# Editing a minibinder against a Senna tora PR-10 protein

The target is a class 10 pathogenesis-related protein from Senna tora. Its binding site combines an exposed strand near the N-terminus with a proline-containing loop and the helix that follows. Every structure and binding effect described here is computed, not measured.

Target sequence: MGVLTFEKEYTSSVPRDKLFNFLTKDYYQLLPKVAKPIHSVEHVGGSLHKINHVSDGERDSMLQKVEAIDEKNYRYKWSIEKGSDFPKNVEKKSFDTTLYEGPNGGSVAKITASYFYKGDIPPTQQEIQSGEDKGNALFKDIESYLTQTN

Starting binder, 91 residues: MISTKVTVTGPGNPKRAAFQIMQYLLLQMSAIANYLLQHANDDDDDDDDDGKKLSKEERRKLLRLAEELQEQYEENYRLFLKMLEEEERQQ

A model of the two together, with the target as the first chain:
Amino acid sequence: MGVLTFEKEYTSSVPRDKLFNFLTKDYYQLLPKVAKPIHSVEHVGGSLHKINHVSDGERDSMLQKVEAIDEKNYRYKWSIEKGSDFPKNVEKKSFDTTLYEGPNGGSVAKITASYFYKGDIPPTQQEIQSGEDKGNALFKDIESYLTQTN
Amino acid sequence: MISTKVTVTGPGNPKRAAFQIMQYLLLQMSAIANYLLQHANDDDDDDDDDGKKLSKEERRKLLRLAEELQEQYEENYRLFLKMLEEEERQQ
Repeated sequence: MGVLTFEKEYTSSVPRDKLFNFLTKDYYQLLPKVAKPIHSVEHVGGSLHKINHVSDGERDSMLQKVEAIDEKNYRYKWSIEKGSDFPKNVEKKSFDTTLYEGPNGGSVAKITASYFYKGDIPPTQQEIQSGEDKGNALFKDIESYLTQTN
Repeated sequence: MISTKVTVTGPGNPKRAAFQIMQYLLLQMSAIANYLLQHANDDDDDDDDDGKKLSKEERRKLLRLAEELQEQYEENYRLFLKMLEEEERQQ
């Protein structure tokens, strides 16, 4: 099993506490309200949620797992355990996020995104592009929602 | 979101991994350059035009990131060439 890892950084106008609280406490309850393509979320047991969404005009779902929450250090780990739009050799995506205080009362998110793949060739940029675009759009939706609310 | 580092680990083809990392880094550096070009008009004494808000500090931070990505690219290129040379000696 190989791992392709991206370390990423994003600066947000949302205060760190507000963003962290949403991601760790409100995310699965509010996701259908916040994110345009997501129409429902089912808690399927333990730390697992099934996300029902529209992808390319078709109904689809993914399975997400919360791996760890470290409130003291503003660290949040989660994964996508199943997704029909994974590249053919990718079995899992995981995300390890740490939030820092950012400029002007905002925040900085440092994210390690990992693709777990079978075989000896990592997925190409073309193969991961759709999922990366959807993740970026989701983060923008979250940011927009949180800047509209107190 | 901007990638600050790309790595590959595990049992695989290390030469192919280095090549893939080079491709990701080139795409990221191109994205930074394009973003800087699109916001080139922000350096006048007006700091507020049509939602283009690239401060002097933000610009410097992006330039530093581009330099860091270039260093990662050069490291992976050197590794790639080293592995090609080792394959030739084993012929």

The binder's first strand pairs with the target's strand from Val3 to Glu9, while its first helix lies against the target's Ile121 to Ile128.

## I2K/S3A/K5R

Problem: What does I2K/S3A/K5R, in the binder's strand, do to the starting design?

Solution: Predicted affinity falls. Originally, Ile2 and Lys5 form backbone hydrogen bonds with the target's Glu9 and Glu7, and Ser3 only grazes the target. The variant yields no reliable bound structure, so contacts cannot explain the loss. The edits are dropped.

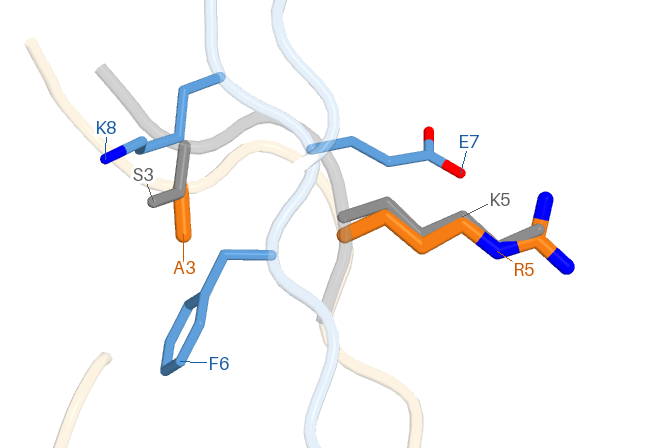
K5R and S3A near target Phe6, Glu7 and Lys8, with old side chains gray, new ones orange and target residues blue. Only one of the repeated predictions is pictured each time, with dashes for its possible hydrogen bonds; a bond that most other predictions lack is treated as absent in the text.

## K61H

Problem: How does K61H, in the binder's second helix, compare with the starting design?

Solution: It comes out ahead in the prediction and is kept. Lys61 has no lasting target contact, whereas His61 hydrogen-bonds to the target's Glu9, which binder Thr4 now also touches. The shorter, stiffer histidine may hold a donor in place more readily than lysine.

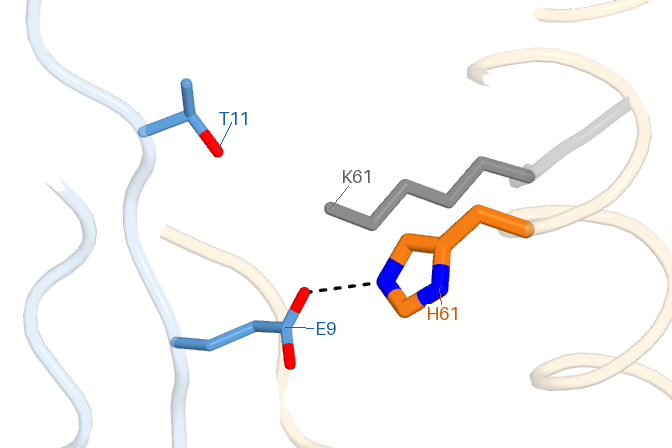
K61H beside target Glu9 and Thr11.

## R16M

Problem: What follows from R16M in the binder's first helix?

Solution: Computed binding goes up sharply, and the edit is carried forward. Both side chains rest on the target's Ile121, but uncharged, greasy methionine probably suits that hydrocarbon surface better. Elsewhere, binder His61 gains packing against target Glu9, while binder Gln20 loses its hydrogen bond to the target's Pro122 backbone.

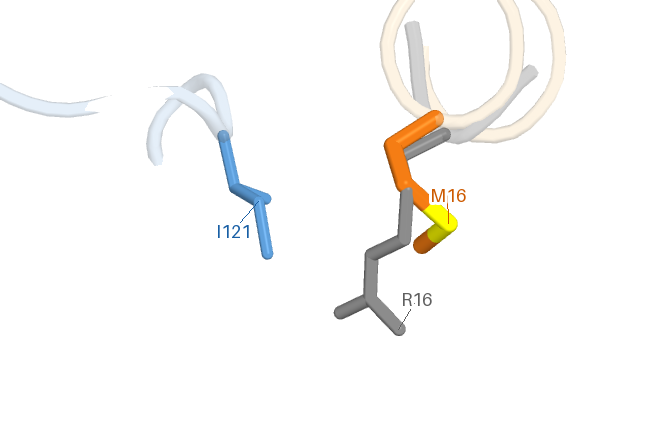
R16M beside target Ile121.

## I2H/S3V

Problem: How does the strand variant I2H/S3V fare?

Solution: Predicted affinity rises, so both edits join K61H and R16M in the best design so far. His2 retains isoleucine's backbone pairing with target Glu9. Val3 packs against the target's Phe6 and Lys8, which serine scarcely reaches, and binder Pro11 meets target Met1. Valine's nonpolar bulk and preference for strands plausibly help, though neither edit is tested alone.

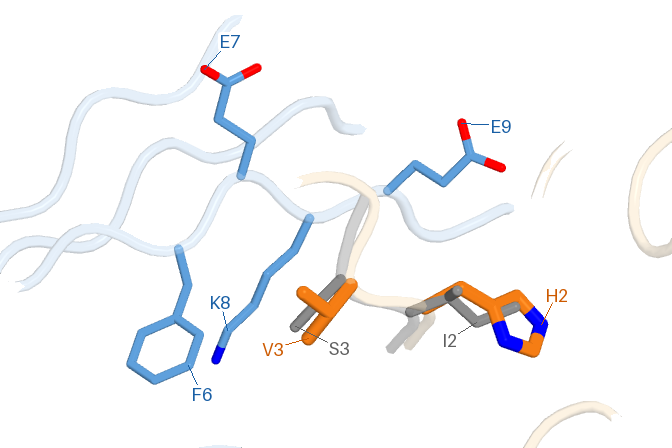
I2H and S3V along target Phe6 to Glu9.

## V8A/A17Y/L27M

Problem: What happens when V8A/A17Y/L27M alters the binder's strand and first helix together?

Solution: The variant comes out far behind in the prediction and is discarded. Ala8 keeps valine's contact with target Leu4 but loses Pro122. Unlike alanine, Tyr17 packs on that proline and hydrogen-bonds to target Tyr117. Met27, like leucine, touches target Gln125. Lost packing at position 8 or crowding at 17 may outweigh the new bond.

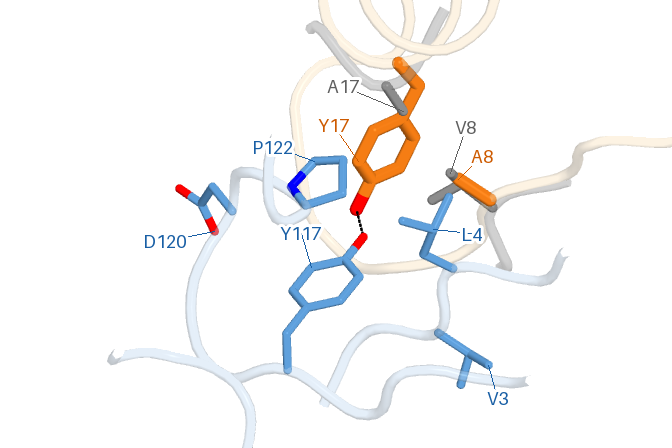
V8A and A17Y near target Leu4, Tyr117 and Pro122.

## M1Q/T4F/K5S

Problem: What is the effect of M1Q/T4F/K5S at the binder's N-terminal end?

Solution: Computed binding drops steeply, and the edits are left behind. Binder Met1 nestles against the target's Lys8, Tyr10 and Ile111, whereas polar Gln1 reaches only Tyr10. Phe4 packs on target Glu7 and Lys8 instead of Glu9 and lacks threonine's extra hydrogen bond to the Glu7 backbone. Ser5 preserves lysine's contacts. The losses at positions 1 and 4 are both plausible causes.

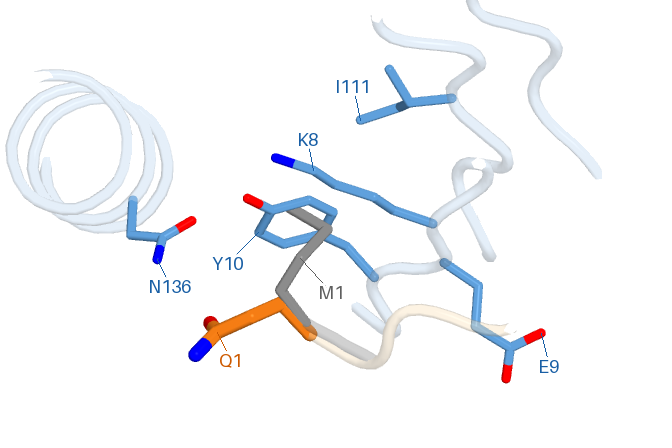
M1Q near target Lys8, Tyr10 and Ile111.

## V3L/K5L

Problem: How do two leucines in the binder's strand, V3L/K5L, affect the prediction?

Solution: Predicted affinity falls a long way, and neither is kept. Leu3 still touches target Phe6 and Lys8, and Leu5 still pairs with Glu7, so local contacts explain little. Leucine favors strands less than valine and cannot offset Glu7's charge as lysine can. Binder Met1 and Tyr24 also lose target Ile111 and Ile128, respectively.

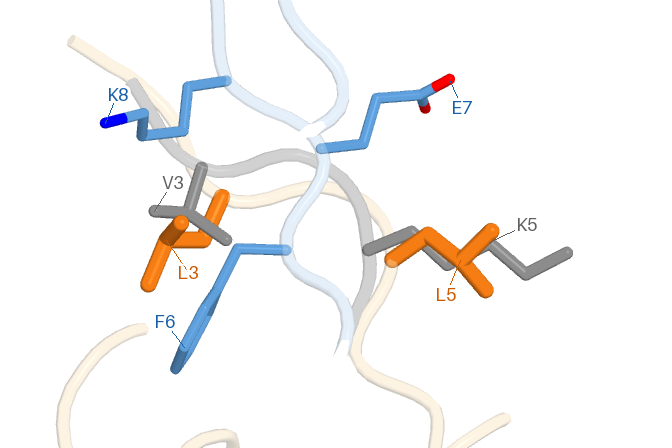
V3L and K5L opposite target Phe6, Glu7 and Lys8.

## H2F/Y24E

Problem: Where does H2F/Y24E, in the strand and first helix, stand against the best design so far?

Solution: It comes out behind in the prediction and is set aside. Phe2 maintains the backbone pairing with target Glu9. Tyr24 covers the target's Leu4, Phe6, Thr124, Gln125 and Ile128 and hydrogen-bonds to the nearby backbone, while Glu24 retains only packing on Phe6 and Gln125. A carboxylate probably fits this partly hydrophobic patch poorly, although H2F may contribute.

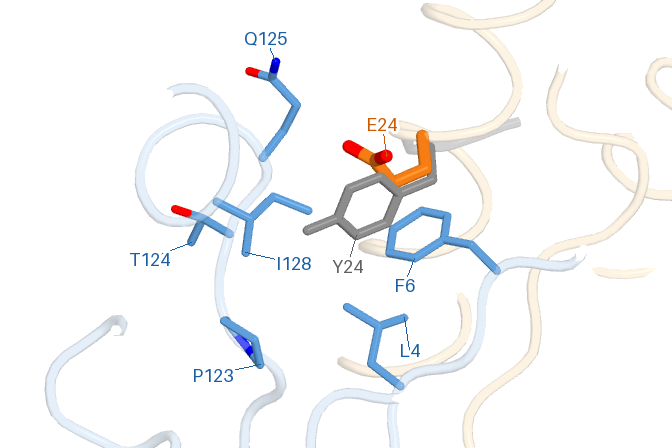
Y24E among target Leu4, Phe6, Gln125 and Ile128.

## Y24H

Problem: What does Y24H do on its own?

Solution: Computed binding holds about level, and tyrosine stays for now. His24 loses target Ile128 but keeps the other packing partners, and hydrogen-bonds to the target's Pro123 backbone and Gln125. A smaller polar ring appears able to do much of tyrosine's job.

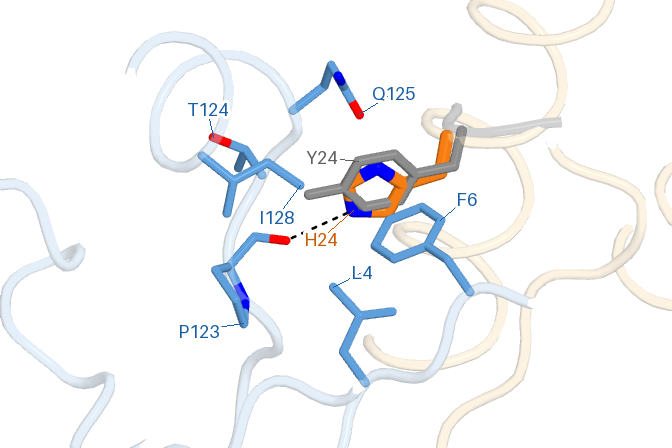
Y24H among target Leu4, Phe6, Pro123 and Gln125.

## T4D

Problem: What does T4D change in the binder's strand?

Solution: Predicted affinity falls sharply, so threonine remains. Asp4 preserves the backbone pairing with target Glu7 but loses threonine's additional hydrogen bond and its packing on Glu9. It also puts a negative charge close to Glu7, making repulsion a likely contributor.

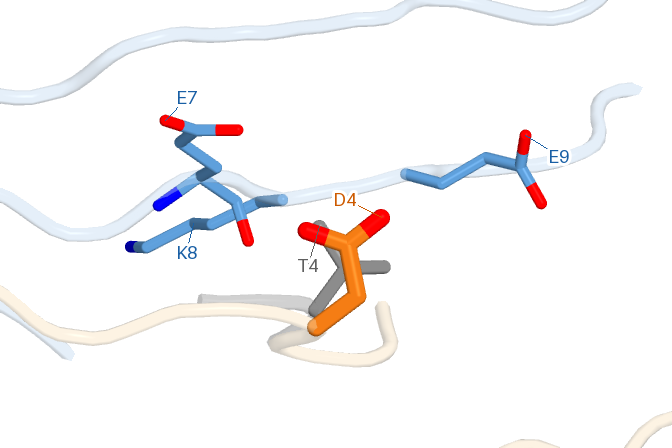
T4D beside target Glu7, Lys8 and Glu9.

## T9E/M16I/Q20T

Problem: How does T9E/M16I/Q20T, spanning the strand and first helix, compare?

Solution: The prediction is essentially unchanged, and the edits are not adopted. Binder Glu9 keeps the backbone pairing with target Val3, while Ile16 and Thr20 inherit the contacts with target Ile121 and Pro122. Isoleucine's apparent tolerance fits a nonpolar preference at position 16, though opposing effects could cancel.

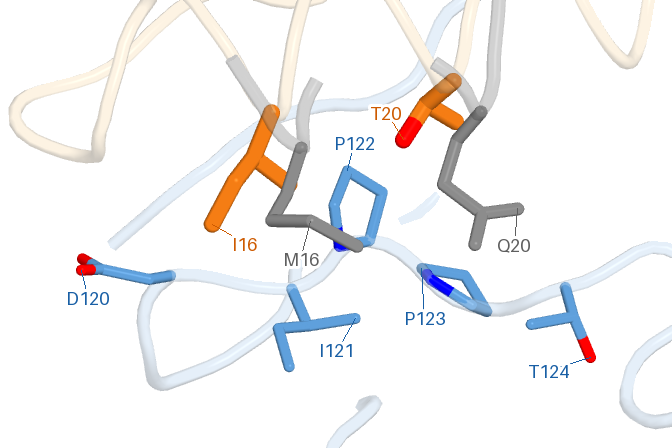
Q20T and M16I along target Asp120 to Thr124.

## V8I/T9E

Problem: What comes of pairing the strand edits V8I/T9E?

Solution: Computed binding goes down, and the pair is dropped. Ile8 touches target Leu4 and Pro122 as valine does, and position 9 still pairs with target Val3. Binder Val3 and Pro11 lose target Lys8 and Met1, respectively. Since T9E appears tolerated in the previous variant, isoleucine's extra bulk is a suspect, but an unproven one.

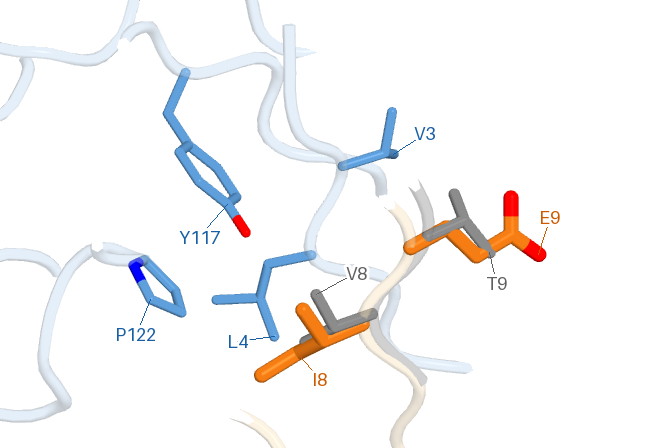
V8I and T9E near target Val3, Leu4 and Pro122.

## A17I

Problem: How does the binder's first helix respond to A17I?

Solution: Predicted affinity barely moves, and alanine is retained. Ala17 just brushes target Pro122, and Ile17 finds no steady partner. Binder Gln20 regains a hydrogen bond to the target's backbone while binder Tyr24 loses some, perhaps balancing out.

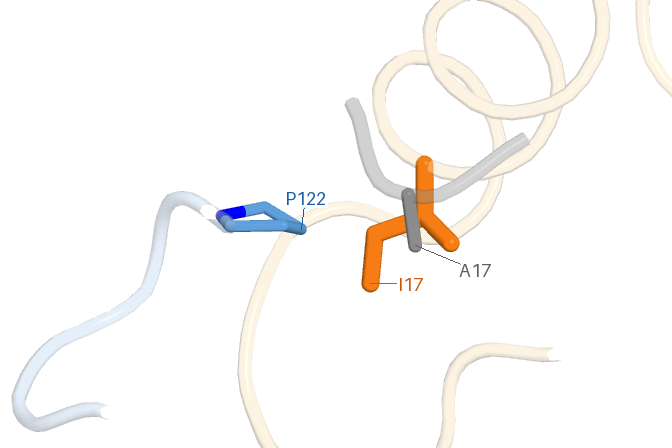
A17I near target Pro122.

## Y24H/L27Y/Q28Y

Problem: What does Y24H/L27Y/Q28Y achieve along the first helix?

Solution: This variant comes out ahead in the prediction and becomes the best design so far. His24 makes the same contacts as before. Tyr27 keeps leucine's packing on target Gln125 and adds packing and a hydrogen bond with Gln129. Tyr28, replacing an unengaged glutamine, lies against target Phe6 and Gln125 and hydrogen-bonds to the latter. Because Y24H alone is neutral, the gain probably involves one or both tyrosines, which offer a broad ring and a hydroxyl.

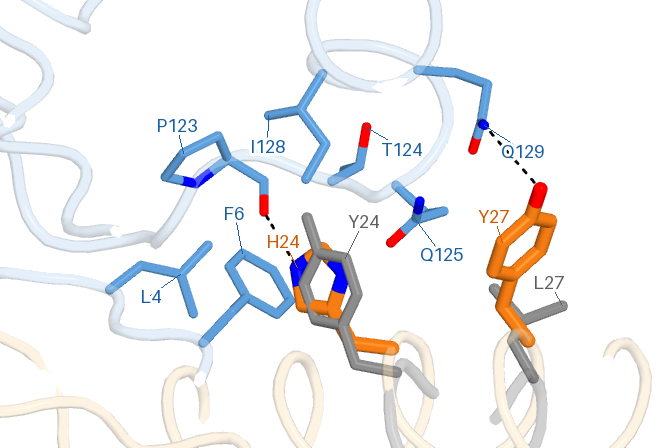
Y24H and L27Y near target Phe6, Gln125 and Gln129.

## N13M/A17S/H24E

Problem: What results from N13M/A17S/H24E, in the binder's first helix and the loop before it?

Solution: Computed binding goes down markedly, and the edits are rejected. Met13 touches target Asp120 but loses asparagine's backbone pairing with it. Ser17, like alanine, hardly reaches target Pro122. Glu24 gives up the target's Leu4, Thr124 and Pro123, and binder Met16 loses target Ile121. Glutamate at 24 again accompanies a loss, though never as a lone edit.

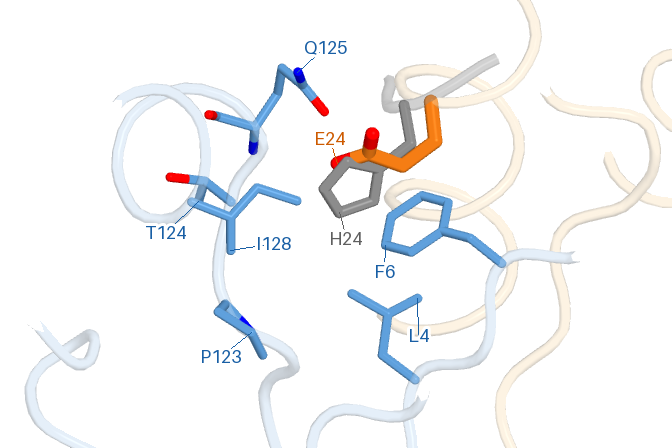
H24E among target Leu4, Phe6, Pro123 and Gln125.

## What this target wants

The best design overall carries I2H/S3V/R16M/Y24H/L27Y/Q28Y/K61H. Its predicted affinity is far above the starting design's, and its interface is modelled with confidence.

Final sequence: MHVTKVTVTGPGNPKMAAFQIMQHLLYYMSAIANYLLQHANDDDDDDDDDGKKLSKEERRHLLRLAEELQEQYEENYRLFLKMLEEEERQQ

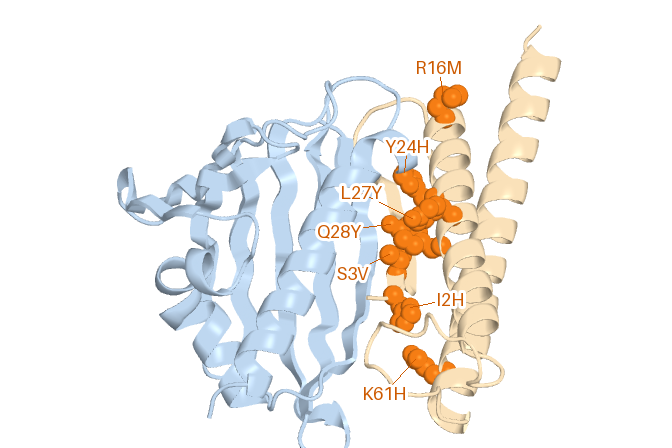
The final complex, with the target pale blue, the binder pale orange and side chains that differ from the start as orange spheres.

The predictions favor a binder strand paired with the target's Val3 to Glu9. Along it, they favor Met1 against target Tyr10 and Ile111, compact valines at 3 and 8, uncharged Thr4, and Lys5 beside target Glu7. Of these, only position 4 is tested alone.

In the helices, they favor a nonpolar residue at 16 against target Ile121, a tyrosine or histidine ring at 24 over target Leu4 and Phe6, tyrosines at 27 and 28 around target Gln125 and Gln129, and His61 bonding to target Glu9.

The clearest thing to avoid is aspartate at binder position 4, next to the target's Glu7. Combined edits also caution against glutamate at 24, glutamine at 1, resizing Val8 and replacing Lys5.